The binder in this study covered a largely nonpolar surface on a lipoyl domain-containing protein from a Planctomycetaceae bacterium. The surface ran from the target's N-terminal strand across neighboring loops and was rich in isoleucine and proline.

Target sequence: MLIPLIVPEVGVSAGQLRLSTWLVSLGEEVVIGDRIAEVLVPGMTFDIASPVSGRLVKQEKQPDAILATGERLGWIEPMQEIGSQESREQAQ

Starting binder, an 83-residue minibinder: SRNFEEVFEGLDLKEIIKRLEKARKGEDKGEAVIEILREVRERVPEISDPQFKVLAATILYGELSEEELEEFMLFFIRSALRQ

The two are predicted to dock like this:
């Protein structure tokens, strides 16, 4: 399944939120809680945390986009936890 | 940290999902969902404030089916316990 990345409630009025920047690139792996995007609110910024460990597979907003609470910024494909041991294969 | 089974002895995930489904369909769903998620966080204090906010937002606005909600919650809690 894909997990939507959602703008959380931050207690500001409509039209006062903007996407400042993406902090990770499209296709990049992330861990739950990683800062994925920075949002501008009046007087400060806050970061959107990844809701899951996985890969950022879609960005649906560009920097300076006006945002609303509950709006989708993109999509994350959940992946196995960091430290999965399949990669313990010996060098050939 | 605590293993997943110890957490789920004190936290009935099936019951939590049923409560979240009922809450997100009712009036004042924001408050109702948040209260349920606070109970989850009491059992999983590893959930940070930023993580809690995005957990709540995903449930309230992510348009997840009941099956997706259960899968998401399971994945979220497992990941939080490992961090």
């Amino acid at each position: 399944m894909l997990i939507p990345l959602i703008v959380p409630e931050v207690g500001v009025s409509a039209g006062q939120l903007r996407l400042s920047t993406w902090l990770v690139s499209l296709g990049e792996e992330v861990v739950i809680g990683d800062r994925i995007a920075e949002v501008l609110v009046p007087g400060m910024t806050f970061d959107i945390a990844s809701p899951v460990s996985g890969r950022l597979v879609k960005q649906e907003k560009q920097p300076d986009a006006i945002l609303a609470t509950g709006e989708r910024l993109g999509w994350i494909e959940p992946m196995q936890e960091i430290g999965s041991q399949e990669s313990r294969e010996q060098a050939q | 940290s605590r293993n997943f089974e110890e957490v789920f002895e004190g936290l009935d995930l099936k019951e939590i999902i049923k409560r979240l489904e009922k809450a997100r369909k009712g009036e004042d769903k924001g408050e109702a969902v948040i209260e349920i998620l606070r109970e989850v966080r009491e059992r999983v204090p590893e959930i940070s404030d930023p993580q809690f906010k995005v957990l709540a937002a995903t449930i309230l606005y992510g348009e997840l089916s009941e099956e997706e909600l259960e899968e998401f919650m399971l994945f979220f809690i497992r990941s939080a316990l490992r961090q």

All structures here were modeled, so every effect on binding is a prediction and none is a measurement.

At the outset, the binder's fourth helix lay against target Ile6, Pro8, Gly33, Ala49, Pro51, Thr69 and Gly70. Its fifth helix covered target Met1, Ile3, Ile32, Pro51, Val52, Ser53, Pro78 and Met79. Each round mutated the best design so far, called the parent.

## Round 1: F75Q, R82G

Computationally, the binder carrying F75Q and R82G bound less well than the parent. Binder Phe75 had rested against target Ser53, Pro78 and Met79, whereas glutamine reached only Pro78. Glycine gave up binder Arg82's faint contact with target Glu81. Lost nonpolar contact may have mattered, as may glycine's tendency to loosen a helix.

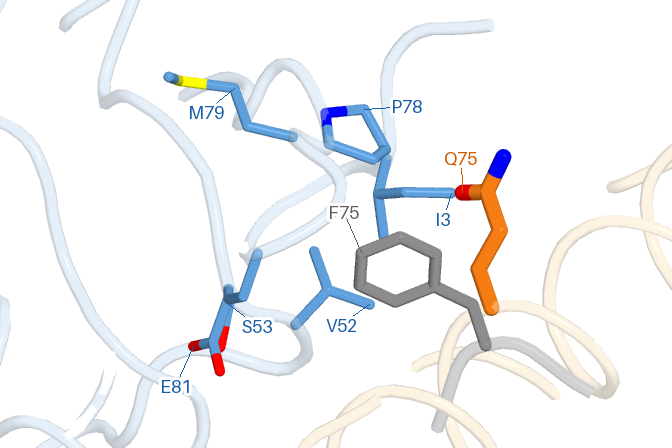
F75Q near target Ser53, Pro78 and Met79, with the old side chain gray, the new one orange and target residues blue. Each close-up shows one of several predicted models, with close polar atoms joined by dashes; the text follows the consensus of the predictions, so the two can differ.

## Round 2: P50L, E68A, E71D, S79D

If P50L, E68A, E71D and S79D were made, the models predicted, binding would be severely compromised. In the parent, binder Pro50 grazed target Ala49, Glu68 and Glu71 met target Met1, and Ser79 met target Ile32. The variant could not be placed reliably on the target. A charged aspartate beside Ile32 was one possible cause.

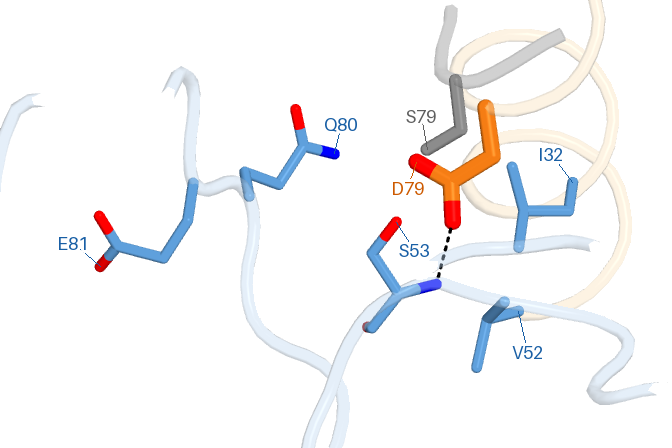
S79D near target Ile32, Val52 and Ser53.

## Round 3: E68Y, R82L

Under E68Y and R82L, predicted binding was impaired. Despite its size, binder Tyr68 only brushed target Met1, which glutamate had lain against, and Leu82 lost the light contact with target Glu81. Adding hydrophobic side chains had not added contact.

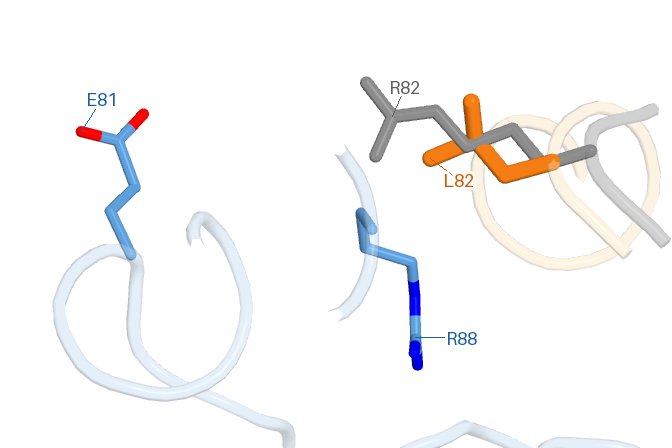
R82L near target Glu81 and Arg88.

## Round 4: K53F, F72M, S79H, A80Y

With K53F, F72M, S79H and A80Y, computed binding deteriorated sharply. Binder Phe72 had filled a nonpolar patch of target Ile3, Pro51 and Val52. Binder Ser79 and Ala80 had been near target Ile32, and Lys53 near target Pro8. No dependable complex emerged, so removal of the ring and crowding around Ile32 both remained possible explanations.

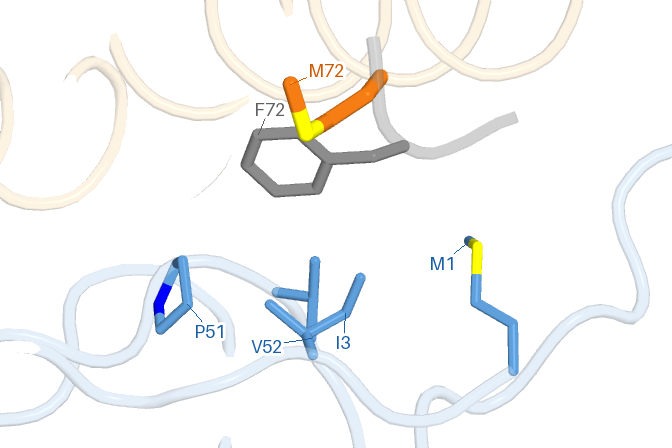
F72M near target Ile3, Pro51 and Val52.

## Round 5: Q51M, R78Q, A80V, R82S

Following Q51M, R78Q, A80V and R82S, the binder was predicted to bind more strongly. Binder Met51 kept glutamine's contact with target Gly33 and added Ile32, a natural partner for a flexible nonpolar side chain. Binder Gln78 hydrogen-bonded to target Gln80, where arginine had made no lasting contact. Binder Ser82 settled against target Glu81, while Val80, like alanine, only skimmed target Ile32.

Elsewhere, binder Ser79 gained a hydrogen bond to the backbone of target Ser53, and binder Gln83 reached target Ile32. No single mutation could be credited, and all four passed into the new parent.

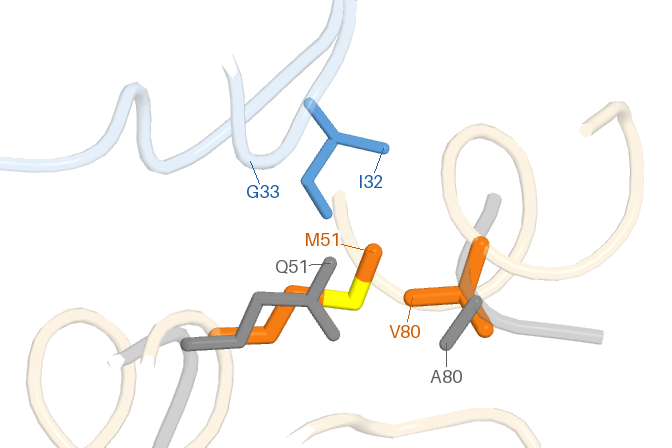
Q51M and A80V near target Ile32 and Gly33.

## Round 6: T58I, E68D

The binder carrying T58I and E68D compared unfavorably with the parent in predicted binding. Binder Thr58 had lightly touched target Ile3, Pro4, Ile6 and Pro51, and isoleucine pressed on just Ile6 and Pro51. The shorter Asp68 drew back from target Met1, and binder Ser79 lost its hydrogen bond. These losses may have outweighed the firmer contacts at 58.

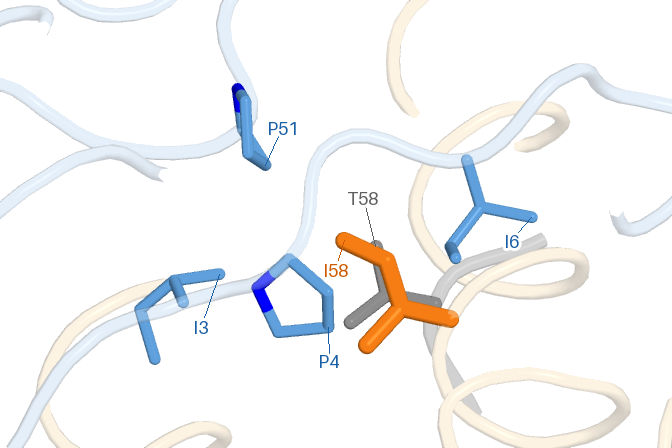
T58I near target Ile3, Pro4, Ile6 and Pro51.

## Round 7: Y61L, S82V

Making Y61L and S82V would, according to the models, compromise binding badly. Binder Tyr61 had spanned target Ile6, Thr69 and Gly70, and leucine missed Thr69. Binder Val82 met target Glu81 as serine had, though with no hydroxyl to offer the acid. These modest contact changes did not explain so large a drop.

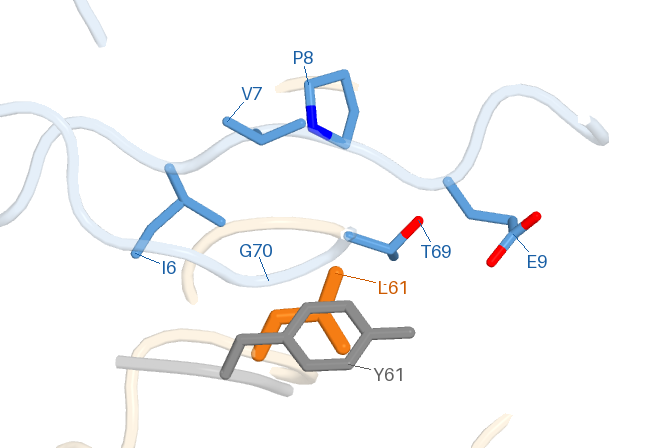
Y61L near target Ile6, Thr69 and Gly70.

## Round 8: E68A, F72L, F76A, S79G

Under E68A, F72L, F76A and S79G, modeled binding was weakened. Binder Ala68 still met target Met1, but Leu72 held only target Ile3, releasing Pro51 and Val52. Binder Ala76 and Gly79 scarcely reached target Ile32, Gln83 left it, and the hydrogen bond to target Ser53 vanished. Binder Met51, Thr58 and Phe75 picked up contacts, apparently too little to offset the smaller side chains.

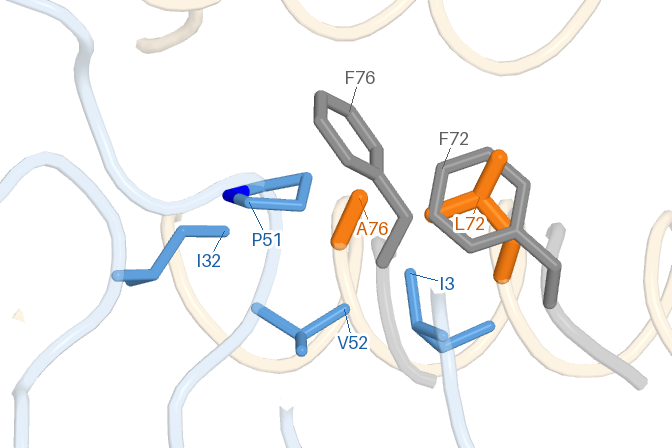
F72L and F76A near target Ile3, Ile32, Pro51 and Val52.

## Round 9: V54A, T58V

With V54A and T58V, predicted binding improved over the parent. Binder Ala54 gave up target Ala49 but kept Pro51. Binder Val58 turned threonine's glancing contacts into close ones with target Ile3, Pro4 and Pro51. Valine has threonine's shape with a methyl in place of the hydroxyl, which probably suited this nonpolar patch. The smaller Ala54 may also have let the helix settle. Both mutations were carried forward.

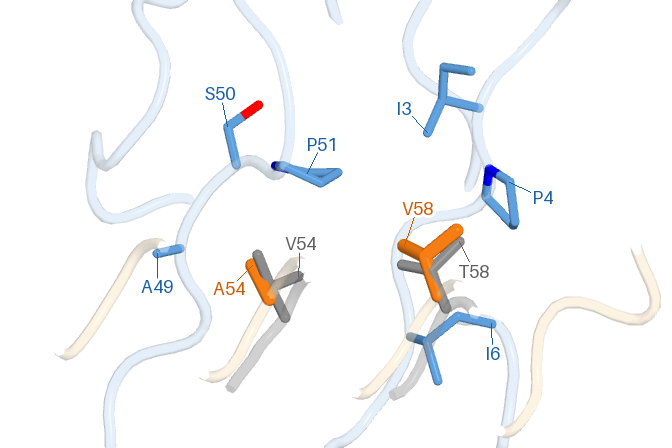
T58V and V54A near target Ile3, Pro4, Ala49 and Pro51.

## Round 10: M51Y, A57M, E71V, F75M

After M51Y, A57M, E71V and F75M, the binder was expected to bind far more weakly. The replaced binder residues had met target Ile32 (Met51), Ile6 and Pro8 (Ala57), Met1 (Glu71) and Pro78 (Phe75). The models gave no trustworthy arrangement. Methionine may have been too large for alanine's close-fitting spot, but this was not tested alone.

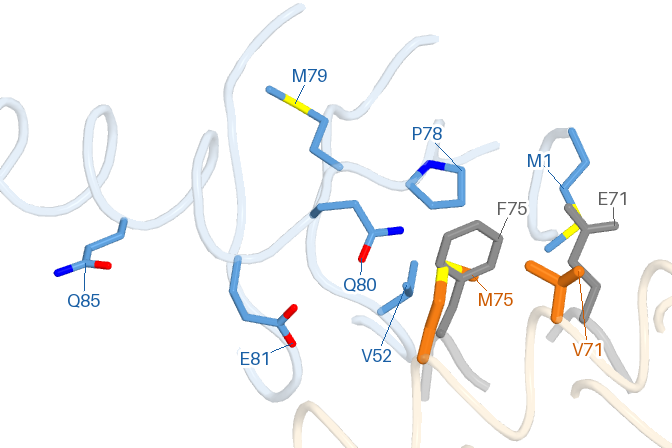
F75M and E71V near target Met1 and Pro78.

## Round 11: F8M, Y61R, E71N, F75L

Computationally, the binder carrying F8M, Y61R, E71N and F75L bound comparably to the parent, which was retained. Binder position 8 stayed off the interface, Asn71 kept target Met1, and Leu75 met target Met1 and Pro78. Binder Leu64 lost target Pro4. Binder Arg61 held target Ile6 and Gly70 but not Thr69, just as leucine had, so losing Thr69 alone was unlikely to explain round 7.

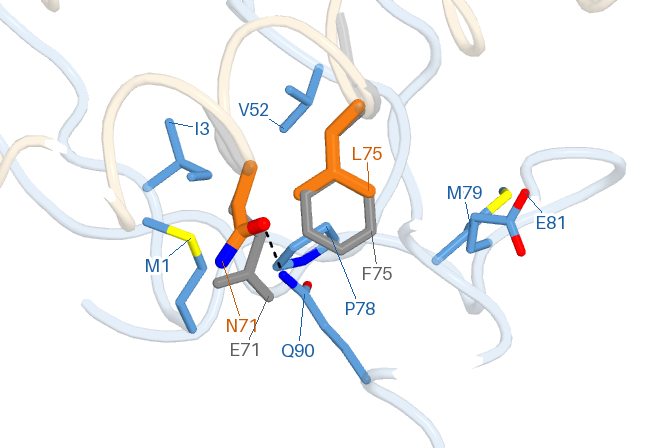
F75L and E71N near target Met1 and Pro78.

## Round 12: F75L, Q78H

If F75L and Q78H were made, predicted binding would be essentially untouched. Binder Leu75 preserved the contact with target Pro78, suggesting that an aromatic ring was dispensable there. Binder Gln78, which in this parent only grazed target Arg88, gave way to a histidine with no stable partner. Contacts lost by binder Leu64, Ser79 and Gln83 had no evident cost.

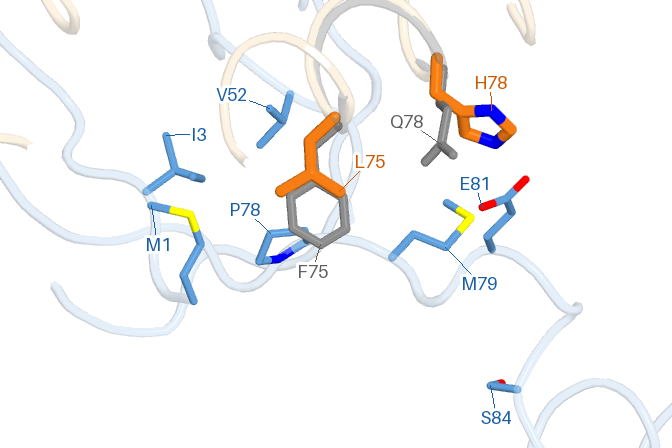
F75L and Q78H near target Met1, Pro78 and Glu81.

## Round 13: P50A, A57S

Under P50A and A57S, computed binding was preserved. Binder Ala50 brushed target Ala49 as proline had, and Ser57 kept alanine's contacts with target Ile6 and Pro8. Serine was presumably small enough to fit despite its hydroxyl.

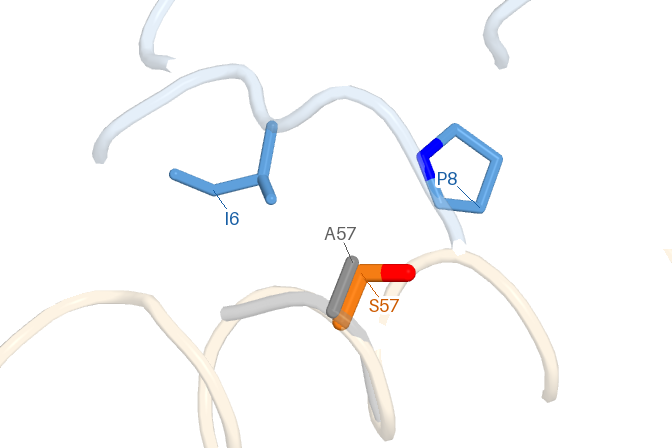
A57S near target Ile6 and Pro8.

## Round 14: M51W, E68D, L74Y, F75Y

With M51W, E68D, L74Y and F75Y, predicted binding deteriorated. Binder Trp51 added target Gly33 to Ile32, and Tyr75 added target Met1 and Gln80 to Pro78. Binder Asp68 kept target Met1, position 74 stayed clear of the target, and Ser79 lost close contact with target Ser53. The contacts gave no clear reason for the decline.

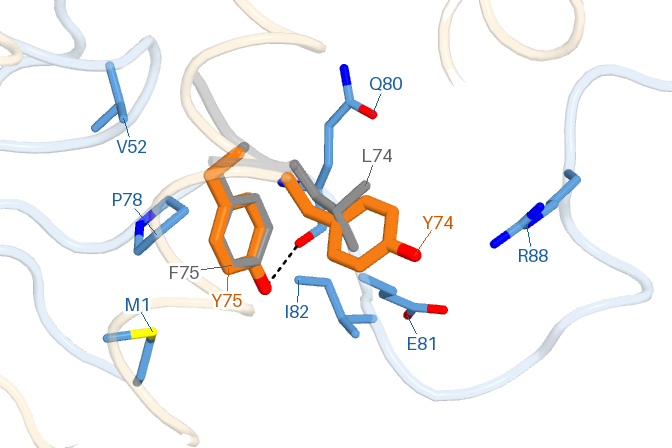
F75Y and L74Y near target Met1, Pro78 and Gln80.

## Round 15: E71L, F72E, F75N, Q83M

Following E71L, F72E, F75N and Q83M, modeled binding was much weaker. Binder Glu71, Phe75 and Gln83 had met target Met1, Pro78 and Ile32, respectively, but the variant's own placement was uncertain. F72E was a likely contributor, since it would bury a charge against target Ile3, Pro51 and Val52.

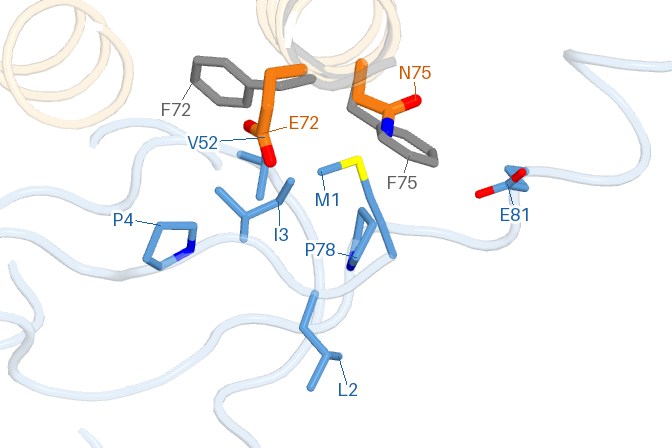
F72E and F75N near target Ile3, Val52 and Pro78, with the variant laid onto the parent's pose.

## Round 16: K53I, A57S, L74R, F75L

The binder carrying K53I, A57S, L74R and F75L matched the parent in predicted binding. Binder Ile53 sat more firmly on target Pro8 than lysine had, while Leu64 lost target Pro4. Binder Ser57 and Leu75 again preserved their positions' contacts. Binder Arg74, like leucine, did not engage the target, which probably made its charge harmless.

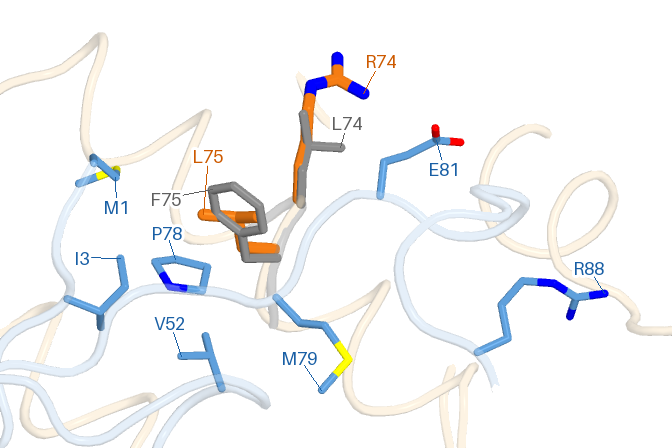
F75L and L74R near target Pro78, Glu81 and Arg88.

## Round 17: S79V, Q83H

Making S79V and Q83H would, by prediction, compromise binding. Binder Ser79 had touched target Ile32, Val52 and Ser53 and hydrogen-bonded to the Ser53 backbone. Valine, branched and lacking a hydroxyl, kept only Ile32, which binder His83 also retained. New contacts from binder Leu64 and Phe75 apparently did not compensate.

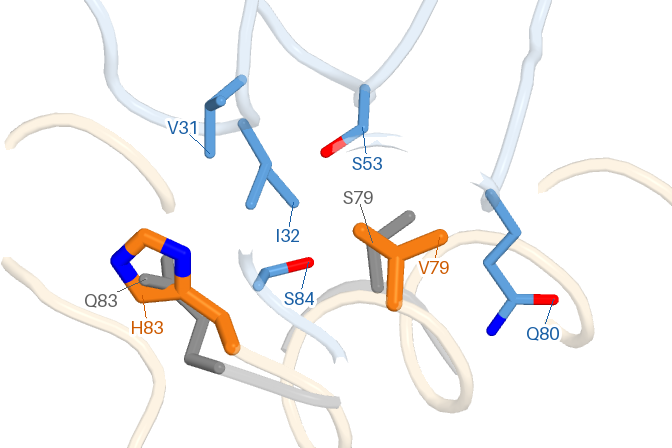
S79V and Q83H near target Ile32 and Ser53, with the parent binder laid onto the new pose.

## Round 18: F8L, E71R, L74I, S79N

Under F8L, E71R, L74I and S79N, predicted binding was maintained. Binder Asn79 lost target Val52 but kept Ile32, Ser53 and the backbone hydrogen bond, which an amide can also supply. Binder Arg71 still met target Met1, suggesting that this contact did not depend on charge. Binder positions 8 and 74 remained outside the interface.

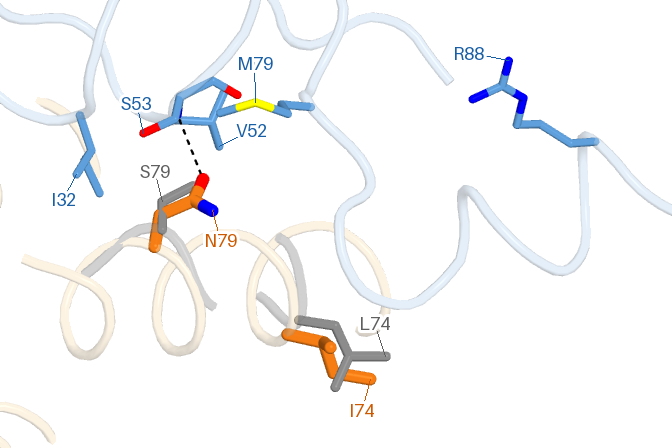
S79N and L74I near target Ile32, Val52 and Ser53.

## Round 19: M51V, K53F, F75L, S79M

With M51V, K53F, F75L and S79M, computed binding persisted about unchanged. Binder Val51 kept target Ile32, Leu75 kept target Pro78, Phe53 skimmed target Pro8 and Glu9, and Leu64 gained target Met1. Binder Met79 lost the hydrogen bond and target Ile32, but lay along target Val52, Ser53, Pro78 and Gln80. Broader contact may thus have replaced the bond.

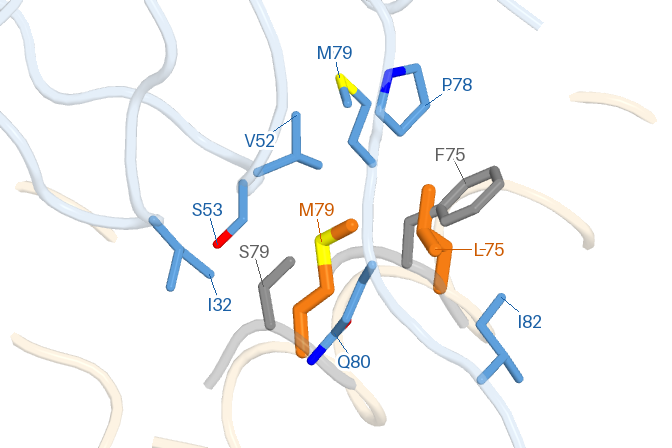
S79M and F75L near target Val52, Ser53, Pro78 and Gln80.

## What the target wanted

The best design came from round 9 and carried Q51M, V54A, T58V, R78Q, A80V and R82S. It was predicted to bind far better than the starting binder, with a confidently modeled interface.

Final sequence: SRNFEEVFEGLDLKEIIKRLEKARKGEDKGEAVIEILREVRERVPEISDPMFKALAAVILYGELSEEELEEFMLFFIQSVLSQ

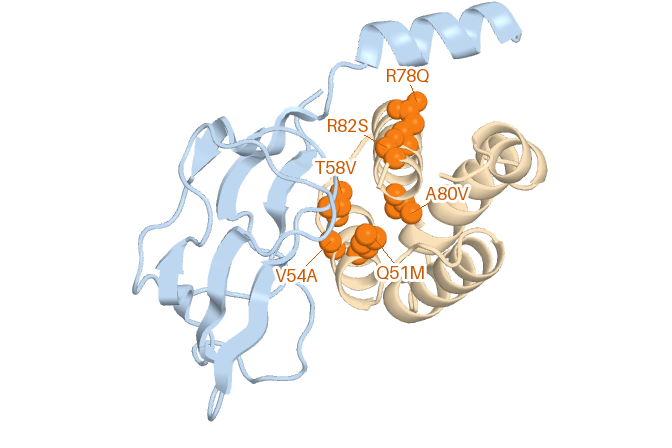
The final complex, with the target pale blue, the binder pale orange and side chains that differ from the start as orange spheres.

The predictions favored close-fitting nonpolar side chains over target Ile3, Pro4, Ile6, Pro51 and Val52, supplied by binder Ala54, Val58, Leu64 and Phe72. They also favored covering target Ile32 with binder Phe76 and methionine or valine at 51. Binder position 57 suited alanine or serine, 61 tyrosine or arginine, and 75 phenylalanine or leucine. At 79, serine or asparagine could hydrogen-bond to the target Ser53 backbone, and methionine was a workable alternative. Beside target Met1, binder position 71 accepted glutamate, asparagine or arginine.

The predictions argued against replacing binder Phe72 or Glu68, putting large aromatics at 51 or polar side chains at 75, and using glycine, valine, aspartate or histidine at 79. Because mutations always came in groups, these cautions remained inferences, and simply adding bulk was no dependable route to stronger predicted binding.